# Designing a minibinder against Nitrospira FliJ

The site on the flagellar protein FliJ from Nitrospira posed a mixed chemical problem. Its helices offered aromatic and aliphatic side chains interspersed with charged ones, and a short loop exposed backbone groups. A binder had to cover the greasy surface while accommodating the polar groups around it.

Target sequence: MKLDSLRKLRVQVQEALTMELAQATQELLSMEQRSNALEAQIQSDTSAYRIHTEQGLVIEALWEWQGRLDVQRAALIQARSAVGHLTEVWTSAHARLVEATQERKILERLLERQREAHDAELHRREQQAMDEAAGRMCQHPARRGVS

Starting binder, 77 residues: MSEEERLRRERFIASYKEAFGLDDDEEIERYFRIQEEFERALSRARSEEERERIKERYIREYGEKSGIRLITREEAA

Predicted complex (target, then binder):
Amino acid sequence: MKLDSLRKLRVQVQEALTMELAQATQELLSMEQRSNALEAQIQSDTSAYRIHTEQGLVIEALWEWQGRLDVQRAALIQARSAVGHLTEVWTSAHARLVEATQERKILERLLERQREAHDAELHRREQQAMDEAAGRMCQHPARRGVS
Amino acid sequence: MSEEERLRRERFIASYKEAFGLDDDEEIERYFRIQEEFERALSRARSEEERERIKERYIREYGEKSGIRLITREEAA
């Protein structure tokens, strides 16, 4: 009764942590994809920029290229910082789920031992009742005549 | 130097290294400072004639040292 209520609570906690881990995983993957896309964009735009510097640029075009790359690099730095933070969040969520799973398994083994003890007690009571019935017959053999 | 200016300088250096393969931070910082001084000079210019003189000076000083080919609007047309 009390242990079964605790078991249900631990299952609920484990399920909540599973959902937290799933959300953290999605957020981390999303930010990693953004970081990778920014890196690819910067690489492509840097190659185009270098070609234009060889062909010739008016000053305003130079500033537009430099500004674009600066904005992209600032965004990449922010994305990389977010990946670092989200990795920490993911690691914490993963560790909490592992701990909750272990706690549930410990409780399940206690419940199994409790069931085994109950079944063993029932078996002992059945065997004792059979032994007492047989013993009562053996204790009074003279009254039953022979032997 | 403010935190924002420091970060902008660091991003400029990183972008320059990636684009041109130059590995001399002091040289790249000189280009960054030249560009900043030029931008301030343009913001203070009082006439279109003064702006054009400032642009011509920048093309001469920066283009010769940076490896970036800067051209006038007439050349681009």
């Amino acid at each position: 009764m009390k242990l079964d209520s605790l078991r249900k609570l631990r299952v609920q906690v484990q399920e909540a942590l599973t959902m937290e881990l799933a959300q953290a995983t999605q957020e981390l993957l999303s930010m990693e994809q953004r970081s990778n896309a920014l890196e690819a964009q910067i690489q492509s735009d840097t190659s185009a920029y270098r070609i234009h510097t060889e062909q010739g640029l008016v000053i305003e075009a130079l500033w537009e290229w430099q500004g674009r790359l600066d904005v992209q690099r600032a965004a990449l730095i922010q994305a990389r910082s977010a990946v670092g933070h989200l990795t920490e969040v993911w690691t914490s969520a993963h560790a909490r789920l592992v701990e909750a799973t272990q706690e549930r398994k410990i409780l399940e083994r206690l419940l199994e031992r409790q069931r085994e003890a109950h079944d063993a007690e029932l078996h002992r009571r059945e065997q004792q009742a059979m032994d007492e019935a047989a013993g009562r017959m053996c204790q009074h053999p003279a009254r039953r005549g022979v032997s | 130097m403010s935190e924002e200016e420091r970060l902008r300088r660091e991003r400029f250096i990183a972008s320059y290294k990636e684009a041109f393969g130059l590995d001399d931070d002091e040289e790249i910082e000189r280009y960054f400072r030249i560009q900043e001084e030029f931008e301030r000079a343009l913001s203070r210019a009082r006439s279109e004639e003064e702006r054009e003189r400032i642009k011509e000076r920048y093309i001469r000083e920066y283009g010769e040292k940076s490896g970036i080919r800067l051209i006038t609007r007439e050349e681009a047309a």

All structures and binding outcomes here were estimated by computation, and none was measured. Each variant carried a single mutation in the binder and was compared with the working design, the best one up to that point.

## The third helix and the hydrophobic patch

Mutating tyrosine 58 to phenylalanine, in the binder's third helix, was favored by the calculation. Tyr58 had rested against the target's Ile59, whereas Phe58 also reached Leu62 and Trp63. Elsewhere, binder Phe20 gained contact with target Arg50. Losing the hydroxyl probably let the ring settle better into this nonpolar patch. Phe58 entered the working design.

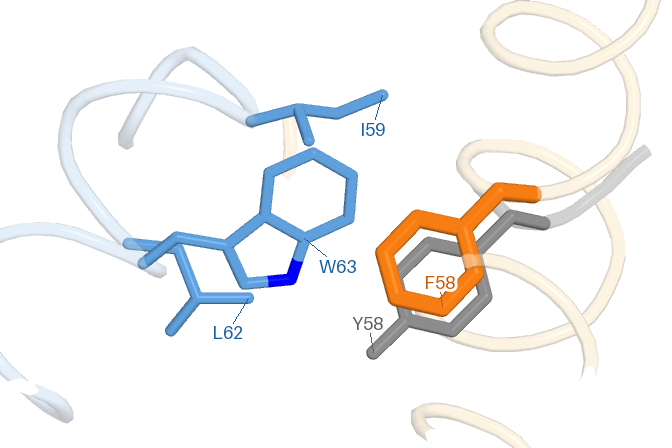
Tyrosine 58 to phenylalanine beside target Ile59, Leu62 and Trp63, with the old side chain gray, the new one orange and target residues blue. These views use one predicted model apiece and draw its polar contacts as dashes; the text goes by what most predictions agree on, which may be fewer bonds.

## The terminal loop and the first helix

Arginine 69 to tyrosine, in the binder's C-terminal loop, gave a far poorer predicted binder. Arg69 had paired its backbone with that of the target's Thr53 and Leu57, hydrogen-bonded to the Gln55 backbone and lain against Gly56. The variant had no reliable placement on the target, suggesting that a rigid ring suited this polar turn badly.

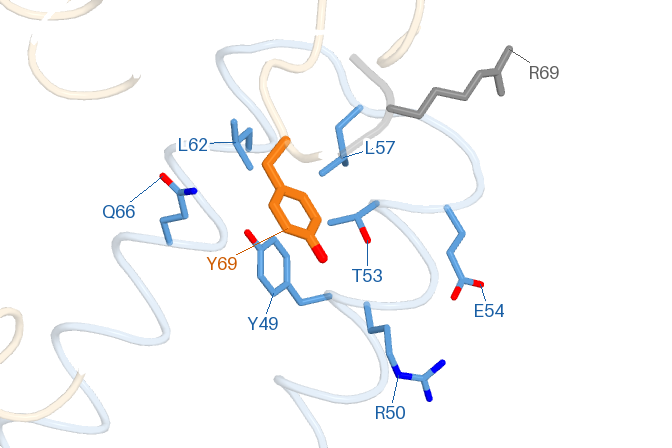
Arginine 69 to tyrosine, overlaid on the earlier pose, with target residues including Thr53, Glu54 and Leu57.

Alanine 14 to tyrosine, in the first helix, was strongly disfavored. The alanine methyl had sat against the target's Arg73, and with tyrosine the complex could not be modelled confidently. There may have been little room for a ring.

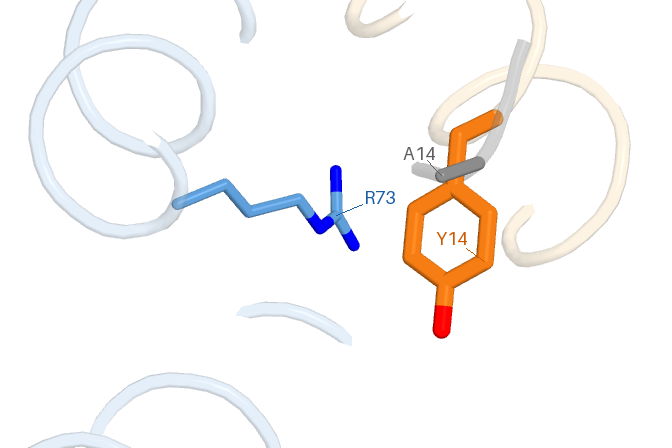
Alanine 14 to tyrosine next to target Arg73.

With arginine 69 changed to leucine, the modelled interaction became much weaker. No dependable binding arrangement emerged to replace the arginine's hydrogen bonds to the target backbone. Leucine has the same backbone groups, so its branched, nonpolar side chain was the likely problem.

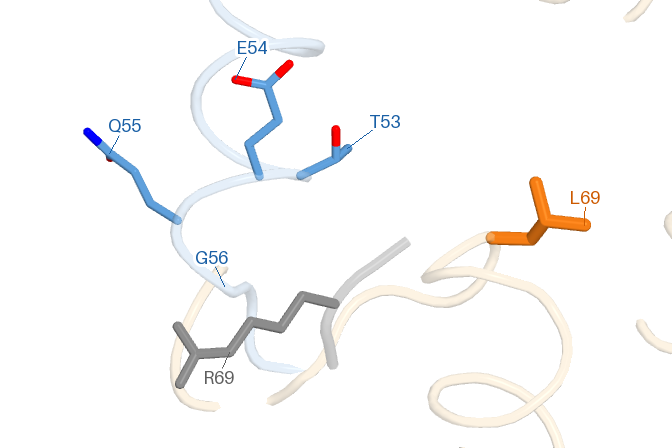
Arginine 69 to leucine, overlaid on the earlier pose, beside target Thr53, Glu54, Gln55 and Gly56.

Arginine 11 to glutamate, in the first helix, was expected to hurt severely. Arg11 had formed a salt bridge with the target's Asp70 and stretched along Arg73, Ala74 and Ile77. The variant's position was uncertain, plausibly because a shorter, acidic side chain would repel Asp70 and cover less of the helix.

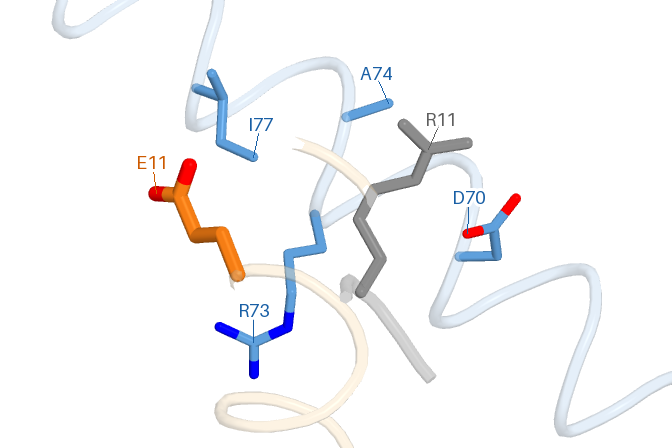
Arginine 11 to glutamate, overlaid on the earlier pose, with target Asp70, Arg73, Ala74 and Ile77.

Arginine 69 to lysine left predicted binding about the same. Lys69 kept the backbone pairing with target Thr53 and Leu57 and the contact with Gly56, but lost the hydrogen bond to Gln55. Binder Ile71 gained contact with target Val58. A long, positive side chain apparently sufficed, though without an advantage the arginine stayed.

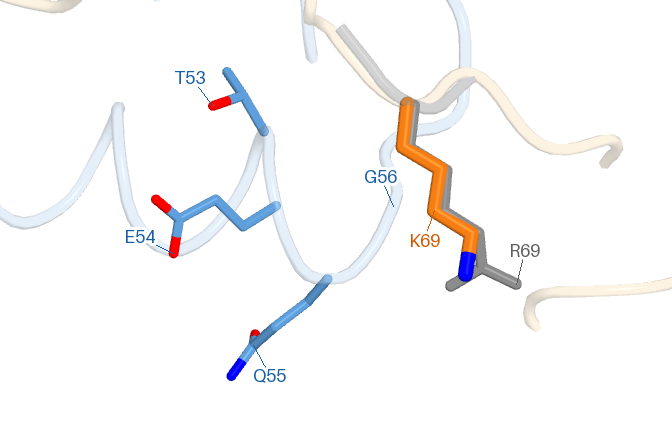
Arginine 69 to lysine alongside target Thr53, Glu54, Gln55 and Gly56.

The calculation was indifferent to arginine 73 to threonine, further along the binder's loop. A salt bridge with the target's Glu60 gave way to a glancing contact with Val58, which binder Ile71 also contacted. The bridge seemed to contribute little, as is common for exposed ion pairs. The mutation was not kept.

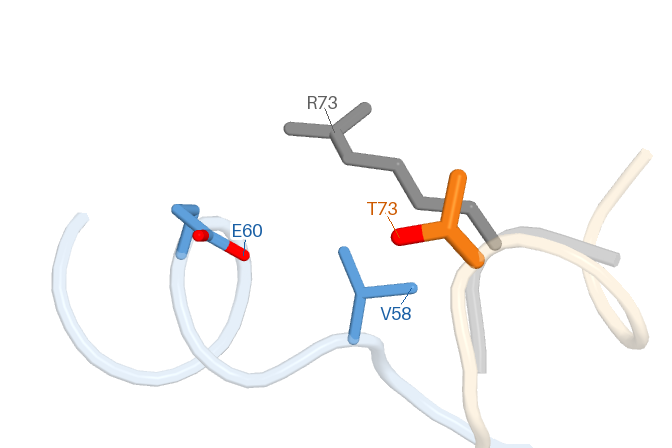
Binder arginine 73 to threonine near target Val58 and Glu60.

## The first helix around target Arg73

Alanine 19 to glutamate made a much poorer predicted binder. Ala19 had touched only the target's Tyr49. Glu19 added packing on Thr46 and Arg50, a backbone hydrogen bond with Arg50 and a salt bridge with Arg73. However, binder Arg11 lost its packing on target Arg73, Ala74 and Ile77. Fitting the glutamate may have shifted the helix at a cost that outweighed the new contacts.

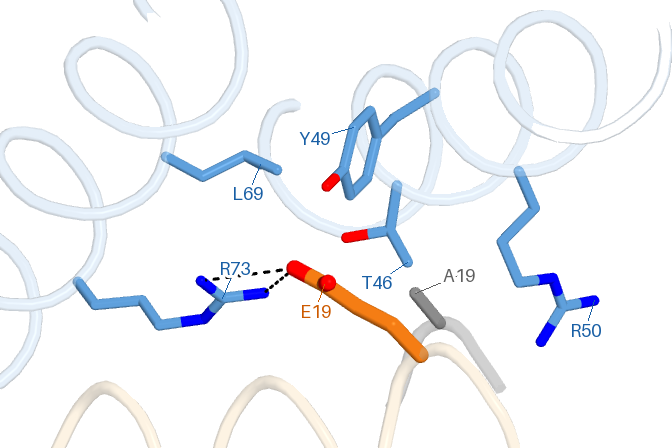
Alanine 19 to glutamate among target Thr46, Tyr49, Arg50, Leu69 and Arg73.

Glutamate 18 to glutamine strengthened the modelled interaction. Both residues lay on the target's Thr46, but the salt bridge with Arg73 became a neutral hydrogen bond. Binder Phe38 also gained packing on target Ile59 and Trp63. An amide is cheaper to strip of water than a carboxylate, which may explain the gain. Gln18 was carried forward.

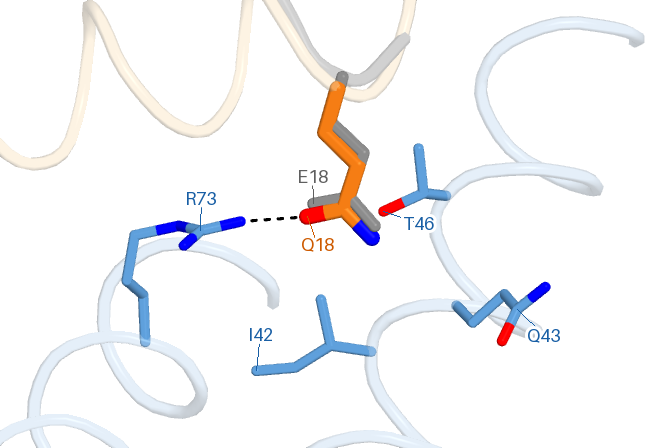
Glutamate 18 to glutamine with target Ile42, Gln43, Thr46 and Arg73.

Arginine 11 to glutamate, repeated in this new working design, was again heavily disfavored. The arginine had still bridged to target Asp70 and lain along Arg73, Ala74 and Ile77, and the variant again had no trustworthy placement. Charge repulsion remained a reasonable explanation.

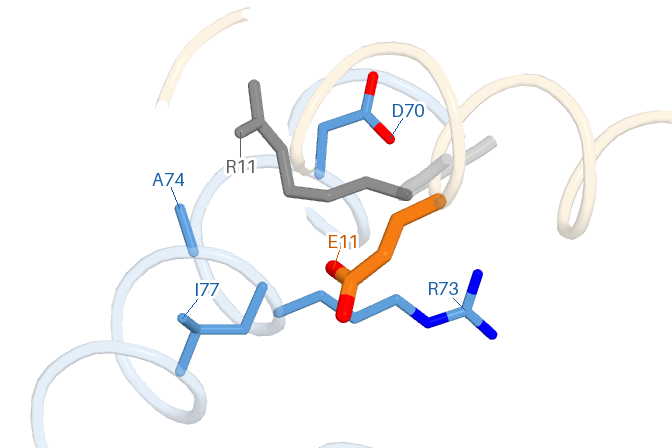
Arginine 11 to glutamate facing target Asp70, Arg73, Ala74 and Ile77.

Serine 15 to asparagine was expected to help. Ser15 had hydrogen-bonded to the target's Arg73. Asn15 retained that bond, packed against Leu69 and hydrogen-bonded to the Leu69 backbone, although binder Phe38 lost contact with target Trp63. The longer amide appeared to reach partners that serine could not. Asn15 joined Phe58 and Gln18 in the working design.

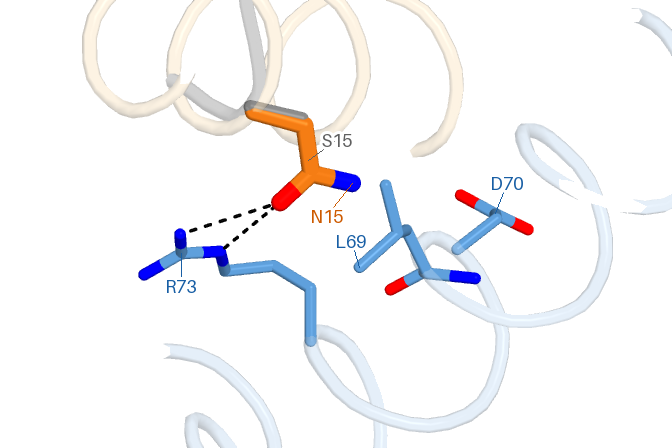
Serine 15 to asparagine beside target Leu69, Asp70 and Arg73.

## The second and third helices and the terminal loop

Glutamate 39 to aspartate, in the second helix, made no clear difference to predicted binding. Glu39 had leaned on the target's Trp63, while the shorter aspartate made no consistent contact. That interaction seemed dispensable, and the working design was unchanged.

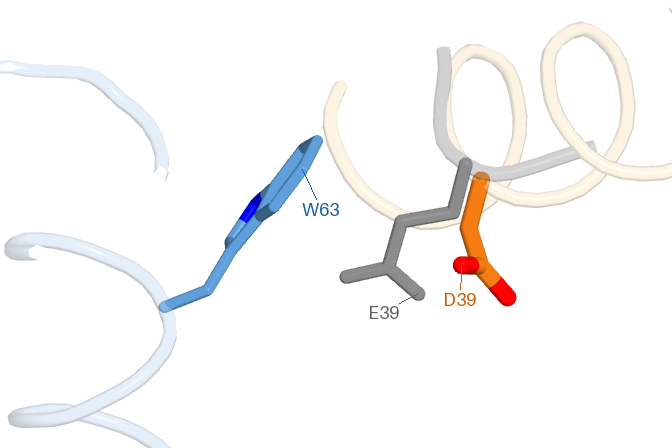
Glutamate 39 to aspartate near target Trp63.

Isoleucine 71 to lysine, in the loop, was neutral in the calculation and was not adopted. Lys71 gave up packing on the target's Leu57 and Val58 but kept the contact with Gly56 and the backbone hydrogen bond with Leu57. The backbone probably mattered more here than the side chain.

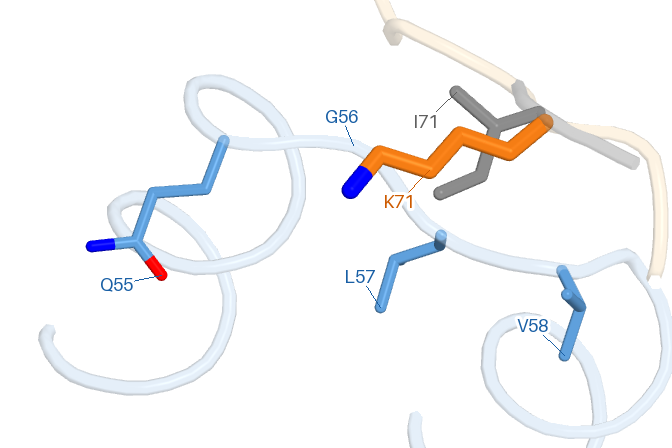
Isoleucine 71 to lysine along target Gln55, Gly56, Leu57 and Val58.

Arginine 69 to glutamate weakened the modelled interaction. Glu69 held on to the target's Gly56 and the Leu57 backbone but lost the hydrogen bonds to Thr53 and Gln55. Binder Asn15 gained packing on target Arg73, while binder Arg11, Glu39 and Ile68 lost theirs on Asp70, Trp63 and Leu62, respectively. Together with the tyrosine, leucine and lysine results, this suggested a preference for positive charge, perhaps because target Glu54 lay nearby.

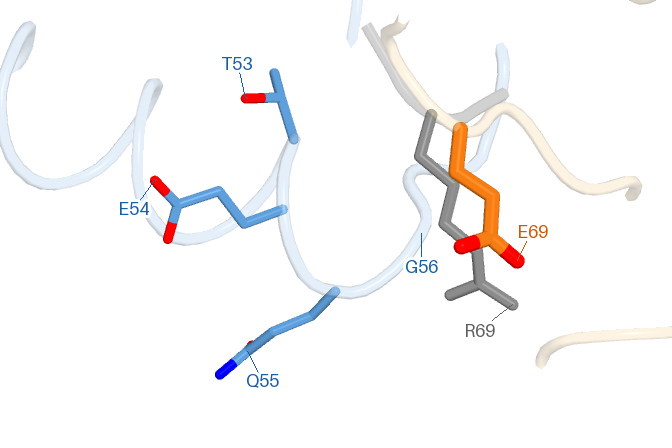
Arginine 69 to glutamate by target Thr53, Glu54, Gln55 and Gly56.

Lysine 55 to tyrosine, in the third helix, gave a comparable predicted binder. Both side chains packed on the target's Ile59, and a hydrogen bond to Glu60 replaced the salt bridge. Glu60 apparently did not need a charged partner at this position. Lys55 was retained.

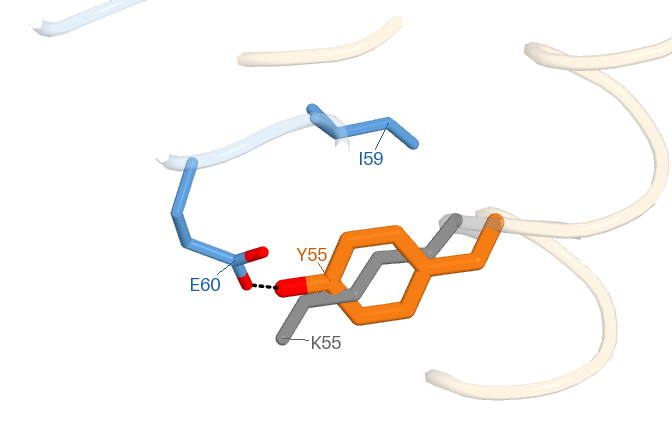
Lysine 55 to tyrosine against target Ile59 and Glu60.

Predicted binding also held level with isoleucine 68 to valine, in the loop. The shorter side chain still touched the target's Thr53 but no longer reached Leu62, and binder Asn15 gained packing on target Arg73. The extra reach of isoleucine seemed unimportant, but it stayed in the working design.

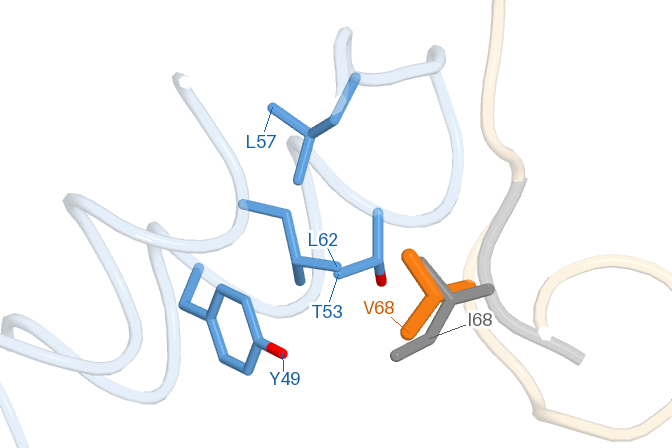
Isoleucine 68 to valine amid target Tyr49, Thr53, Leu57 and Leu62.

## The first helix at positions 18 and 14

Glutamine 18 to isoleucine was expected to hurt badly. In the working design, Gln18 hydrogen-bonded to the target's Gln43 and Arg73. Ile18 lost these bonds, kept the packing on Thr46 and made a backbone hydrogen bond with Arg50. Binder Arg11 lost its salt bridge with target Asp70 and its packing on Ala74 and Ile77, which new contacts from binder Asn15 and Phe38 did not offset. Removing the charge of the original glutamate thus seemed useful only if hydrogen bonding survived.

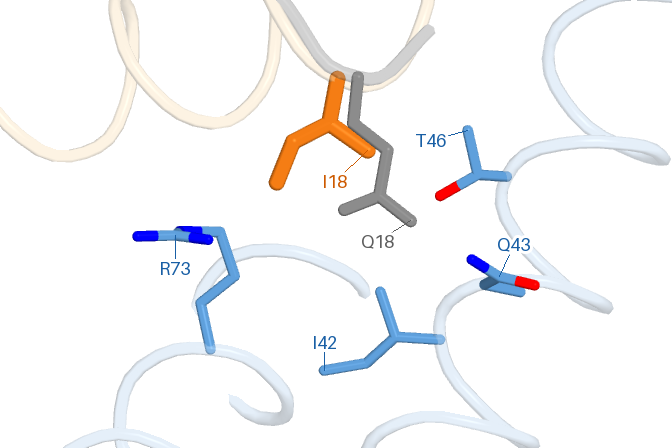
Glutamine 18 to isoleucine with target Ile42, Gln43, Thr46 and Arg73.

The calculation strongly disfavored alanine 14 to arginine. Where alanine had packed on the target's Arg73, the new side chain only grazed it. Binder Tyr62 lost contact with target Leu62, though binder Phe38 regained Trp63. Crowding and repulsion between the arginines were both plausible causes.

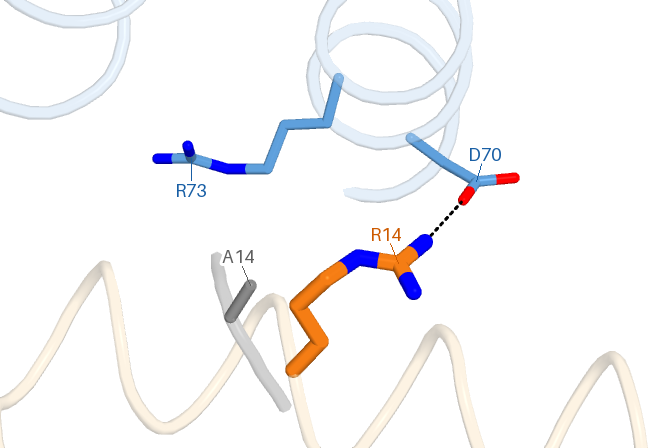
Alanine 14 to arginine near target Asp70 and Arg73.

Alanine 14 to tryptophan produced a poorer predicted binder. Trp14 kept the contact with target Arg73 and added Ile42, and binder Asn15, Phe38 and Glu39 made new contacts. However, binder Arg11 left target Ala74 and Ile77, and Asn15 lost its bond to the Leu69 backbone. Every larger residue tried here was disfavored, suggesting a tight space, but the contacts did not clearly explain why tryptophan cost less than tyrosine.

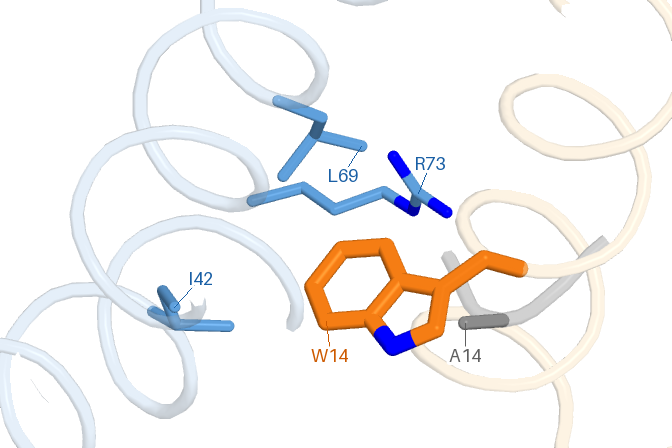
Alanine 14 to tryptophan among target Ile42, Leu69 and Arg73.

## The whole interface

The best design combined tyrosine 58 to phenylalanine, glutamate 18 to glutamine and serine 15 to asparagine. It was a far better predicted binder than the starting design, and its interface was modelled with confidence.

Final sequence: MSEEERLRRERFIANYKQAFGLDDDEEIERYFRIQEEFERALSRARSEEERERIKERFIREYGEKSGIRLITREEAA

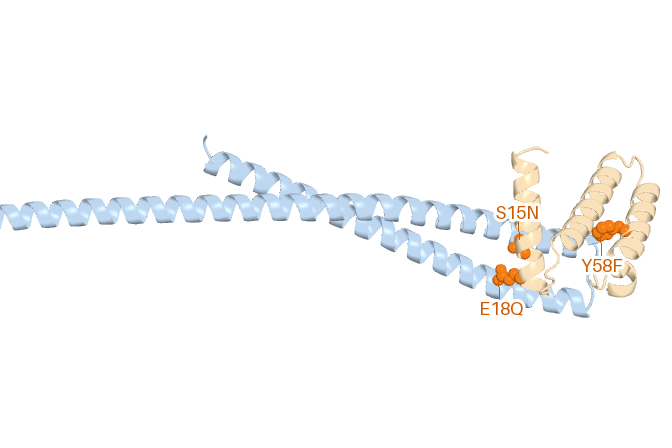
The final complex, with the target pale blue, the binder pale orange and the side chains that differ from the start as orange spheres.

On the first helix, the predictions favored arginine at binder position 11 against target Asp70, small residues at 14 and 19, and neutral amides at 15 and 18 to hydrogen-bond with target Arg73. They favored phenylalanine at 58 on the target's Ile59, Leu62 and Trp63. In the loop, they favored arginine or lysine at 69, with the binder's backbone paired to that of target Thr53 and Leu57. Binder positions 39, 55, 68, 71 and 73 each tolerated the one substitution tried.

The predictions argued against glutamate at 11, 19 or 69, bulk at 14, isoleucine at 18, and leucine or tyrosine at 69. New contacts were not expected to help when they came at the expense of binder Arg11's hold on the target helix.